User: The surface this antibody Fv covers is mainly one face of a helix near the N terminus of a bacterial HicA family toxin, part of a type II toxin-antitoxin system, along with nearby loops.

The target sequence: MDGTEFIWRVKRYARKTGQKCRYNPRHGKGSHGRLHLGDRLTTVPRKEIGKGLLAAMLKDLGIDKEEF

The starting design: VH: QVQLVQSGAEVKKPGSSVKVSCKASGGTDEDSVVSWVRQAPGQGLEWMGWIFDFVDMENYAQKFQGRVIITADESSNTAYMELNSLKSEDTAVYYCAKSEPKLNEVTGKTNLYQREIWGQGTMVTVSS VL: DIVLTQTPLSLPVSLGDQASISCRSSQSLLSSDGNNYLHWYLQKPGQSPKLLIYKASNRASGVPDRFSGSGSGTDFTLKISRVEAEDLGVYFCSQQKFFRDLTFGAGTKLELK

Co-folded model of the target and the binder:
Amino acid sequence: MDGTEFIWRVKRYARKTGQKCRYNPRHGKGSHGRLHLGDRLTTVPRKEIGKGLLAAMLKDLGIDKEEF
Amino acid sequence: QVQLVQSGAEVKKPGSSVKVSCKASGGTDEDSVVSWVRQAPGQGLEWMGWIFDFVDMENYAQKFQGRVIITADESSNTAYMELNSLKSEDTAVYYCAKSEPKLNEVTGKTNLYQREIWGQGTMVTVSS
Amino acid sequence: DIVLTQTPLSLPVSLGDQASISCRSSQSLLSSDGNNYLHWYLQKPGQSPKLLIYKASNRASGVPDRFSGSGSGTDFTLKISRVEAEDLGVYFCSQQKFFRDLTFGAGTKLELK
């Protein structure tokens, strides 16, 4: 799963759960943006997200992996 | 059915800019990815970039980075491609294509590719 | 940069023939998810391109079952079991993993003998 796909799925989750979701991209060095879900946030890489990193990002956002 | 209708043909001078529109008719779709592809006369297809407005992201082919701007207006269901500093080599038919990512609720897998719709194309001629 | 090489560039056929078109990639298109991100398009004369096959072997919606795709890694094939008049045109392979860059092959023209 890459970062764009992750953002899309979190935004779908936010729509279903009635939460606010905002992506704040960062340009320049690093290319990592911040994705906000309610009061939580995680950093999103632009490239591929491995299984371990995906689990950590979902935990940051308080998303149950089975609901994602 | 959803259809993509593009703006009309244009004739441009070298050094100018062109902005081609691509309007979706037959419904609103927030989750769509819009790609821009061009085809010079008698030549193959060349990808220029895409926009995914729902996630506020765009990506450009390296060849066009710095010359192309792809935007979307959700209120009018219209995407735009602007190409700056036109050269004669930019003479082509410009296509938009729309894809809808689908989430399989059972497998949890995402599929972008099953359905894709193309606009009719817009001829842009660059001549001195 | 990924380069896609199609062969042949022109394929003359008679109606009812089987046709086979090759696409070779300069890099493996096999992803860690087990999918090959190689797609096939048909552009009929005077028309926009249309997606036929996605992820090497999956037919897009509304595509007849006489079209089939196969291959893995760097070597891919599109087959048409019985060519019909409506199948004439230029076939393009393309590569794209979800939300990544897209590249096209140069095309193969399927035309009557």

How does the binder sit on that surface?

Advisor: Every structure and outcome here is predicted, and none rests on a binding measurement. Numbering runs sequentially along each chain, and binder residues are marked heavy or light. The heavy loops gather around target Trp8, with acidic side chains reaching target Lys11, Arg12 and Arg15. Light CDR3 meets target Asp2, Thr4, Glu5 and Glu48. Each variant is compared with the working design, the best so far.

User: What does heavy F54K/L103Q do?

Advisor: Heavy Phe54, in CDR2, lies against target Trp8, Lys11 and Arg15, with a backbone hydrogen bond to Lys11. Heavy Leu103, in CDR3, touches target Trp8 and Arg12. The variant is predicted to bind worse and has no reliable pose. Both mutations replace hydrophobic side chains with polar ones, which may suit the tryptophan poorly, but their effects cannot be separated.

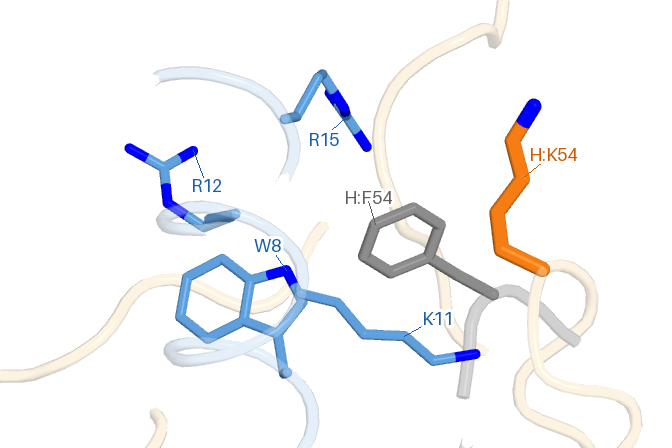
Heavy F54K, laid onto the earlier pose, with the old side chain gray, the new one orange, and target Trp8, Lys11, Arg12 and Arg15 blue. The close-ups each come from a single predicted structure, whose polar contacts are dashed; the text counts only contacts that most of the models share.

User: And heavy G108K?

Advisor: Heavy Gly108, in CDR3, makes a backbone hydrogen bond to target Arg9. This variant comes out ahead in the prediction and becomes the working design. The lysine keeps that bond, rests on target Phe68 and hydrogen-bonds to its backbone. Reaching the target's C terminus seems to outweigh what is lost: heavy Thr110's packing on target Glu5 and light Ser32's hydrogen bond to target Glu48.

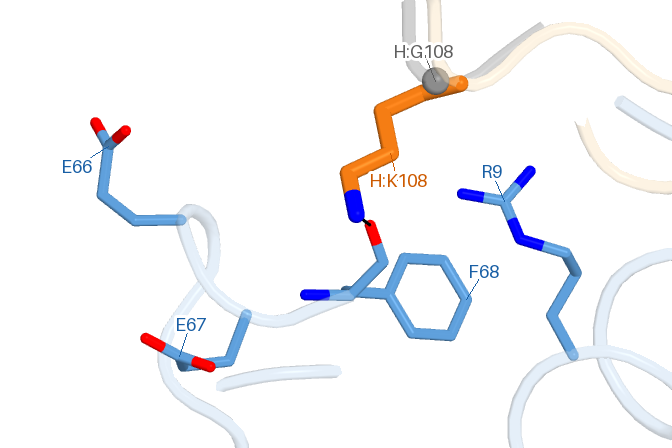
Heavy G108K with target Arg9, Glu66, Glu67 and Phe68.

User: How does heavy D31F/D56R fare?

Advisor: Heavy Asp31, in CDR1, hydrogen-bonds to target Trp8, while heavy Asp56 now only grazes target Lys11 and Tyr23. The pair is inferior by the score. Heavy Phe31 hardly reaches Trp8, and heavy Arg56 settles against target Pro25. The lost hydrogen bond could be responsible, as could removing negative charge beside a basic surface.

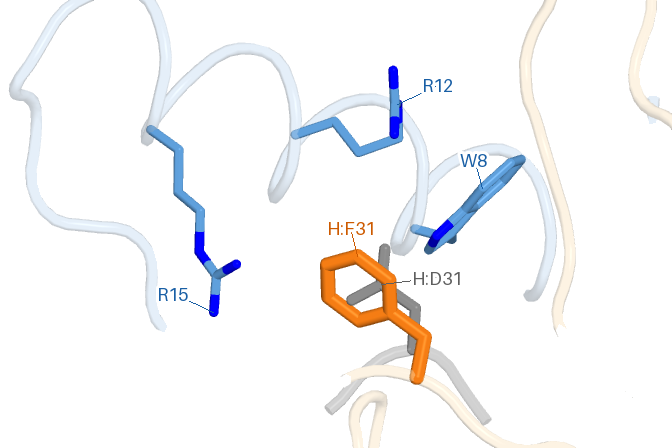
Heavy D31F with target Trp8, Arg12 and Arg15.

User: What about heavy M57I/L103F?

Advisor: In the working design, heavy Met57 touches target Thr4 and Arg46, and heavy Leu103 touches target Trp8, Arg9 and Arg12. The result is a predicted gain, and both mutations are carried forward. Heavy Ile57 sits against target Thr4 and Tyr23, while heavy Phe103 keeps the leucine's partners. A ring may fit well among tryptophan and arginines, though the isoleucine could equally be the source of the gain.

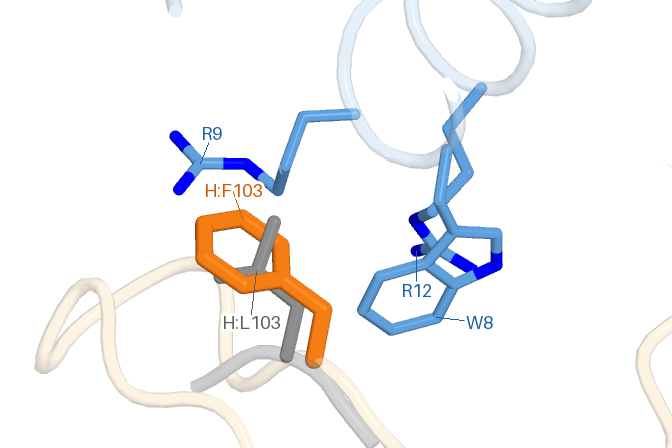
Heavy L103F with target Trp8, Arg9 and Arg12.

User: Light F99Y adds a hydroxyl. What follows?

Advisor: Light Phe99, in CDR3, rests on target Thr4 and Glu5. The variant comes out far behind in the prediction. The tyrosine lies against target Arg46 instead, and light Arg100 loses its salt bridges to target Asp2 and Glu48. New contacts elsewhere, including a salt bridge from heavy Asp56 to target Lys11, do not compensate. The hydroxyl probably cannot be accommodated where the original ring sits.

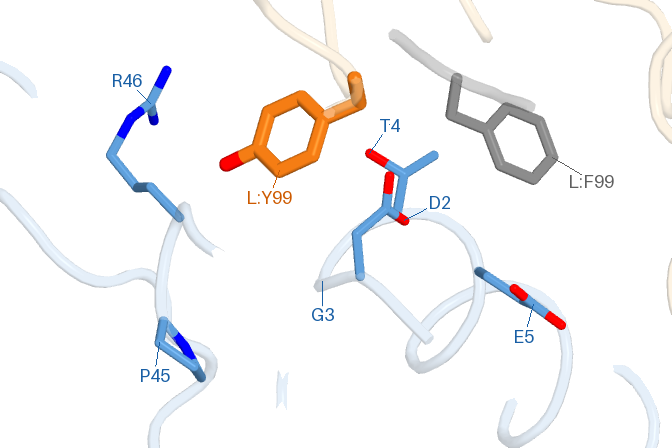
Light F99Y with target Asp2, Thr4, Glu5 and Arg46.

User: What happens with heavy F54N?

Advisor: Heavy Phe54 still covers target Trp8, Lys11 and Arg15 and bonds to Lys11 through its backbone. The predicted loss is large, and no dependable pose emerges. A small polar amide presumably cannot replace the broad surface that the ring offers to the tryptophan and the long basic side chains.

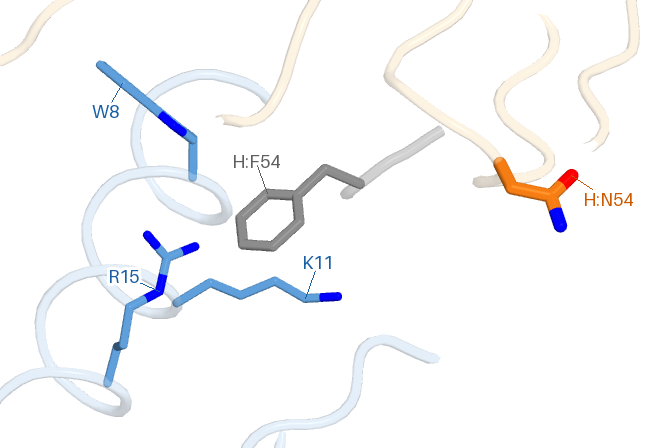
Heavy F54N, laid onto the earlier pose, with target Trp8, Lys11 and Arg15.

User: And heavy P101T?

Advisor: Heavy Pro101, in CDR3, lies against target Trp8. With threonine there, the design is predicted to bind worse. Yet the Trp8 contact survives, heavy Asp31 gains packing on Trp8, and heavy Lys108 gains a hydrogen bond to the backbone of target Glu67. The contacts do not explain the loss; proline's restraint on the loop may matter.

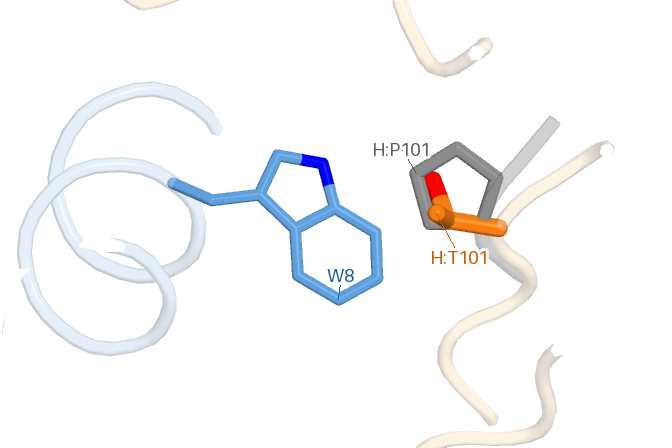
Heavy P101T with target Trp8.

User: What does heavy V55P change?

Advisor: Heavy Val55, in CDR2, nestles against target Ile7 and Trp8. This variant is far inferior by the score, and its placement on the target is uncertain. Proline removes a backbone NH and restricts the backbone's angles, so it may distort the loop that also carries heavy Phe54.

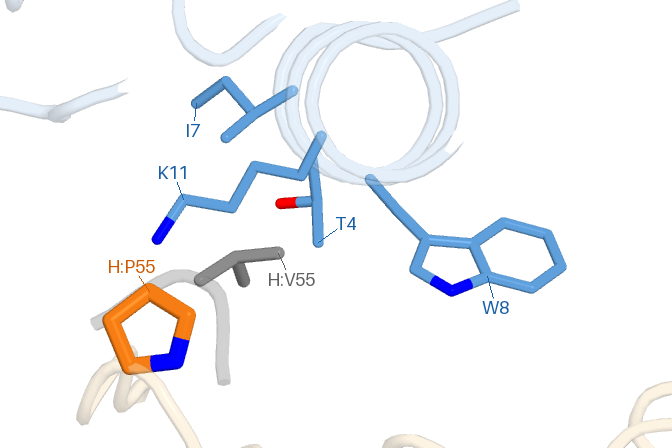
Heavy V55P, laid onto the earlier pose, with target Thr4, Ile7, Trp8 and Lys11.

User: How about light F98Q?

Advisor: Light Phe98, in CDR3, by now only brushes target Asp2. The glutamine variant is superior by the score and becomes the working design. Light Gln98 has just faint contact with target Asp2 and Glu5, but heavy Asp31 gains packing on target Trp8 and heavy Thr110 regains it on Glu5. A polar residue may suit this acidic edge better than an underused ring, letting the other loops settle.

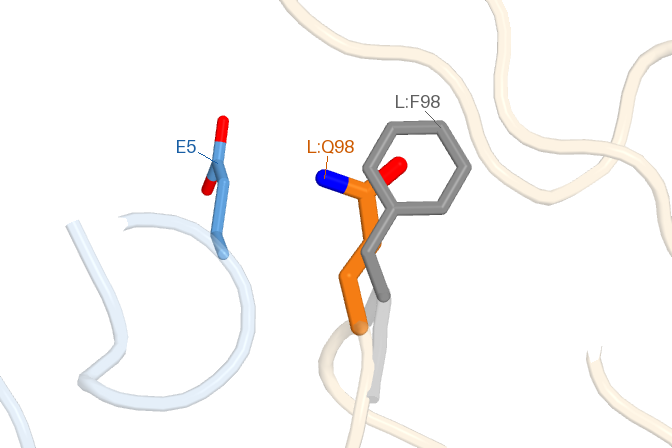
Light F98Q with target Glu5.

User: What is the result of heavy F54G?

Advisor: Here heavy Phe54 contacts target Trp8 and Lys11 and retains its backbone hydrogen bond. The variant is predicted to bind much worse, with no trustworthy pose. Glycine could in principle make the same backbone bond, so the missing ring is a likely cause, perhaps along with added flexibility.

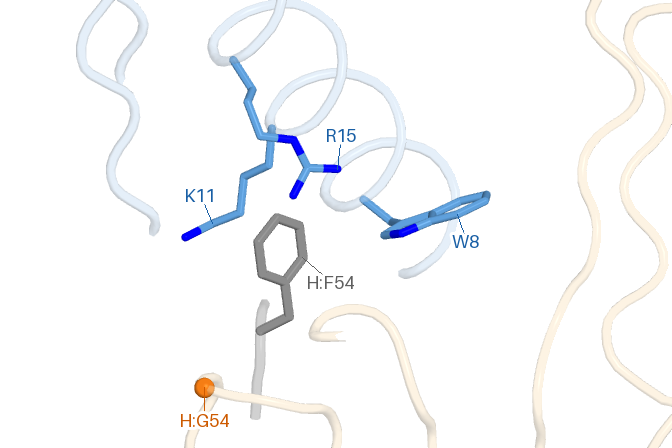
Heavy F54G, laid onto the earlier pose, with target Trp8, Lys11 and Arg15.

User: And heavy K108R?

Advisor: Heavy Lys108 hydrogen-bonds to the backbone of target Phe68. The two designs are about level in the prediction, so lysine stays. Arginine makes the same bond but brings its positive charge close to target Arg9. Either long, basic donor appears able to serve here.

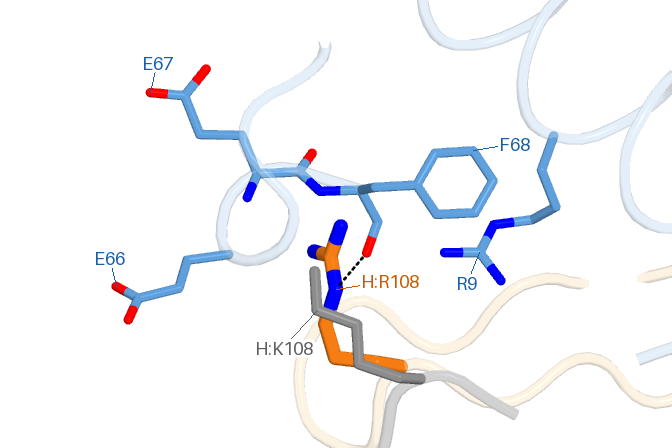
Heavy K108R with target Arg9, Glu66, Glu67 and Phe68.

User: What does heavy K102T do?

Advisor: Heavy Lys102, in CDR3, scarcely touches target Trp8. The mutation brings a large predicted loss. Threonine's contact is just as marginal, but heavy Asp31 loses its packing on Trp8 and light Arg100 its salt bridge to target Asp2. The effect looks indirect: a side chain branched close to the backbone may reshape the loop.

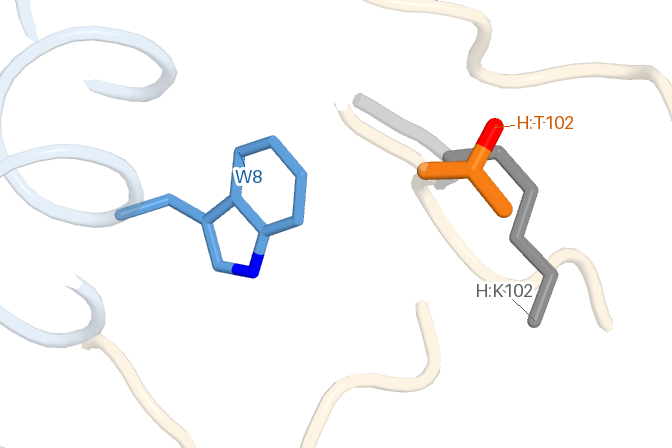
Heavy K102T with target Trp8.

User: What about light S31H?

Advisor: Light Ser31, in CDR1, has no lasting contact with the target. Predicted binding is essentially unchanged, and serine is kept. Histidine finds no steady partner either, which probably explains why the swap matters so little.

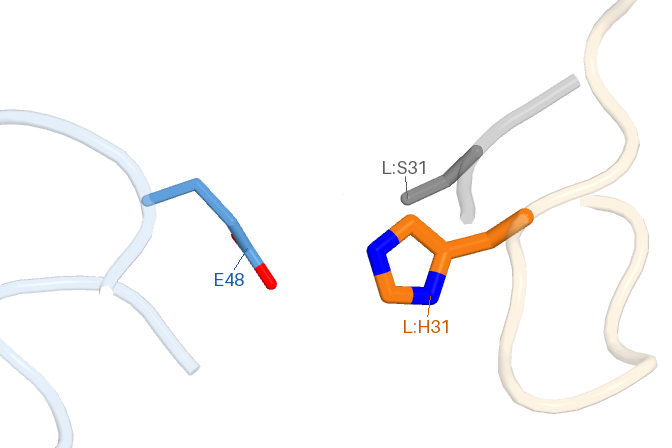
Light S31H with target Glu48.

User: How does heavy F54G/P101V fare?

Advisor: Both original residues lie against target Trp8, and heavy Phe54 also engages target Lys11. The pair falls far behind in the prediction. Heavy Val101 still touches Trp8, while heavy Gly54 only skims Lys11. Heavy Val55 picks up target Lys11 and heavy Ile57 picks up target Ile7, apparently without replacing the ring. The glycine alone already causes a large predicted loss, so valine's own effect is unclear.

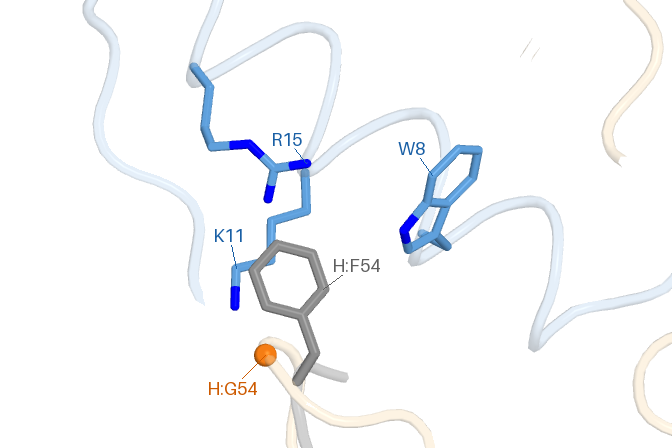
Heavy F54G with target Trp8, Lys11 and Arg15.

User: And heavy K108F?

Advisor: Heavy Lys108 holds the backbone of target Phe68 through a hydrogen bond. Phenylalanine is far inferior by the score and leaves the pose unresolved. It cannot donate that bond, but neither could a glycine at this position, and the starting design has a pose. The rigid bulk of the ring is therefore probably part of the problem.

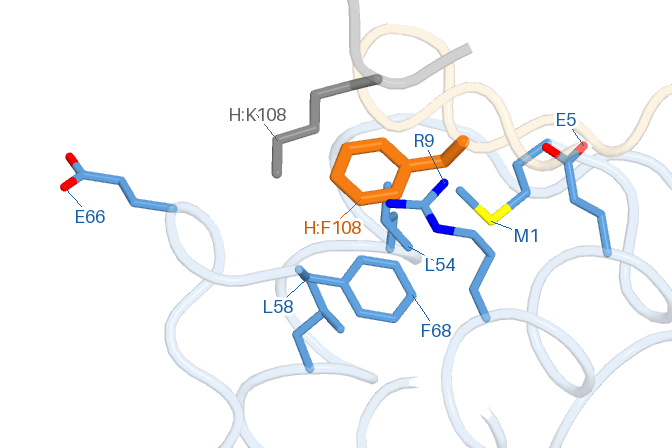
Heavy K108F, laid onto the earlier pose, with target Glu5, Arg9, Glu66 and Phe68.

User: What happens with heavy F54L?

Advisor: Heavy Phe54 bridges target Trp8 and Lys11, with its backbone bonded to the latter. This design is predicted to bind far worse. The pose shifts, and leucine keeps only the packing on Lys11, which heavy Val55 now touches too. Hydrophobicity alone seems insufficient: like the other replacements here, leucine lacks a flat aromatic face.

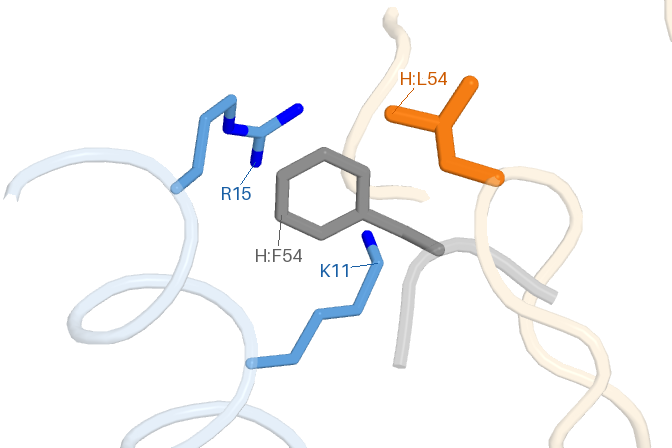
Heavy F54L, with the old binder laid onto the new pose, beside target Lys11 and Arg15.

User: And heavy P101L?

Advisor: Heavy Pro101 rests on target Trp8. The variant comes out behind in the prediction, although leucine keeps that contact and light Phe99 gains one with target Asp2. Again the contacts offer no explanation. Since polar threonine and nonpolar leucine both fall short, proline's control of loop shape is a plausible common reason.

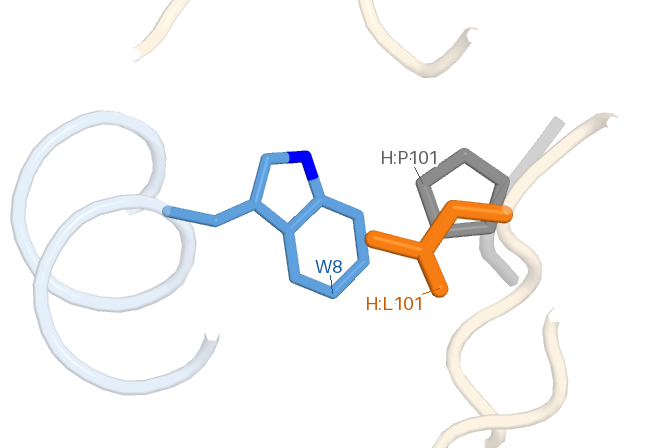
Heavy P101L with target Trp8.

User: Which design is best overall?

Advisor: The one carrying heavy M57I/L103F/G108K and light F98Q. It is predicted to bind far better than the start, with moderate confidence in the modelled interface.

Its sequence: VH: QVQLVQSGAEVKKPGSSVKVSCKASGGTDEDSVVSWVRQAPGQGLEWMGWIFDFVDIENYAQKFQGRVIITADESSNTAYMELNSLKSEDTAVYYCAKSEPKFNEVTKKTNLYQREIWGQGTMVTVSS VL: DIVLTQTPLSLPVSLGDQASISCRSSQSLLSSDGNNYLHWYLQKPGQSPKLLIYKASNRASGVPDRFSGSGSGTDFTLKISRVEAEDLGVYFCSQQKQFRDLTFGAGTKLELK

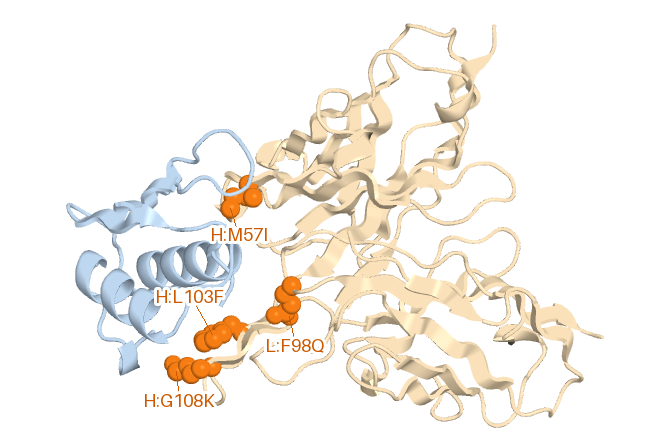
The whole final complex, with the target pale blue, the binder pale orange and the side chains that differ from the start as orange spheres.

User: What does this target want from a binder?

Advisor: The predictions favor a close-fitting, largely nonpolar surround for target Trp8: aromatic heavy Phe54, compact heavy Val55 and rigid heavy Pro101, joined by heavy Phe52 and Phe103. Heavy Ile57 covers target Thr4 and Tyr23, though its benefit is seen only together with heavy Phe103. Light Phe99 supplies an unsubstituted ring against target Thr4 and Glu5, and polar glutamine is preferred at light 98.

Around that core, the modelled charges are complementary. Heavy Glu30 and Asp31 meet target Arg15, heavy Glu105 meets target Arg12 and Lys16, and light Lys97 and Arg100 meet target Glu48 and Asp2, respectively. At heavy 108, the predictions favor lysine or arginine reaching the backbone of target Phe68.

They argue against giving up the ring at heavy 54 or the proline at heavy 101, and against proline at heavy 55, phenylalanine at heavy 108, tyrosine at light 99 and the paired loss of the aspartates at heavy 31 and 56. They also favor keeping heavy Lys102, which hardly meets the target but may support the loop that does.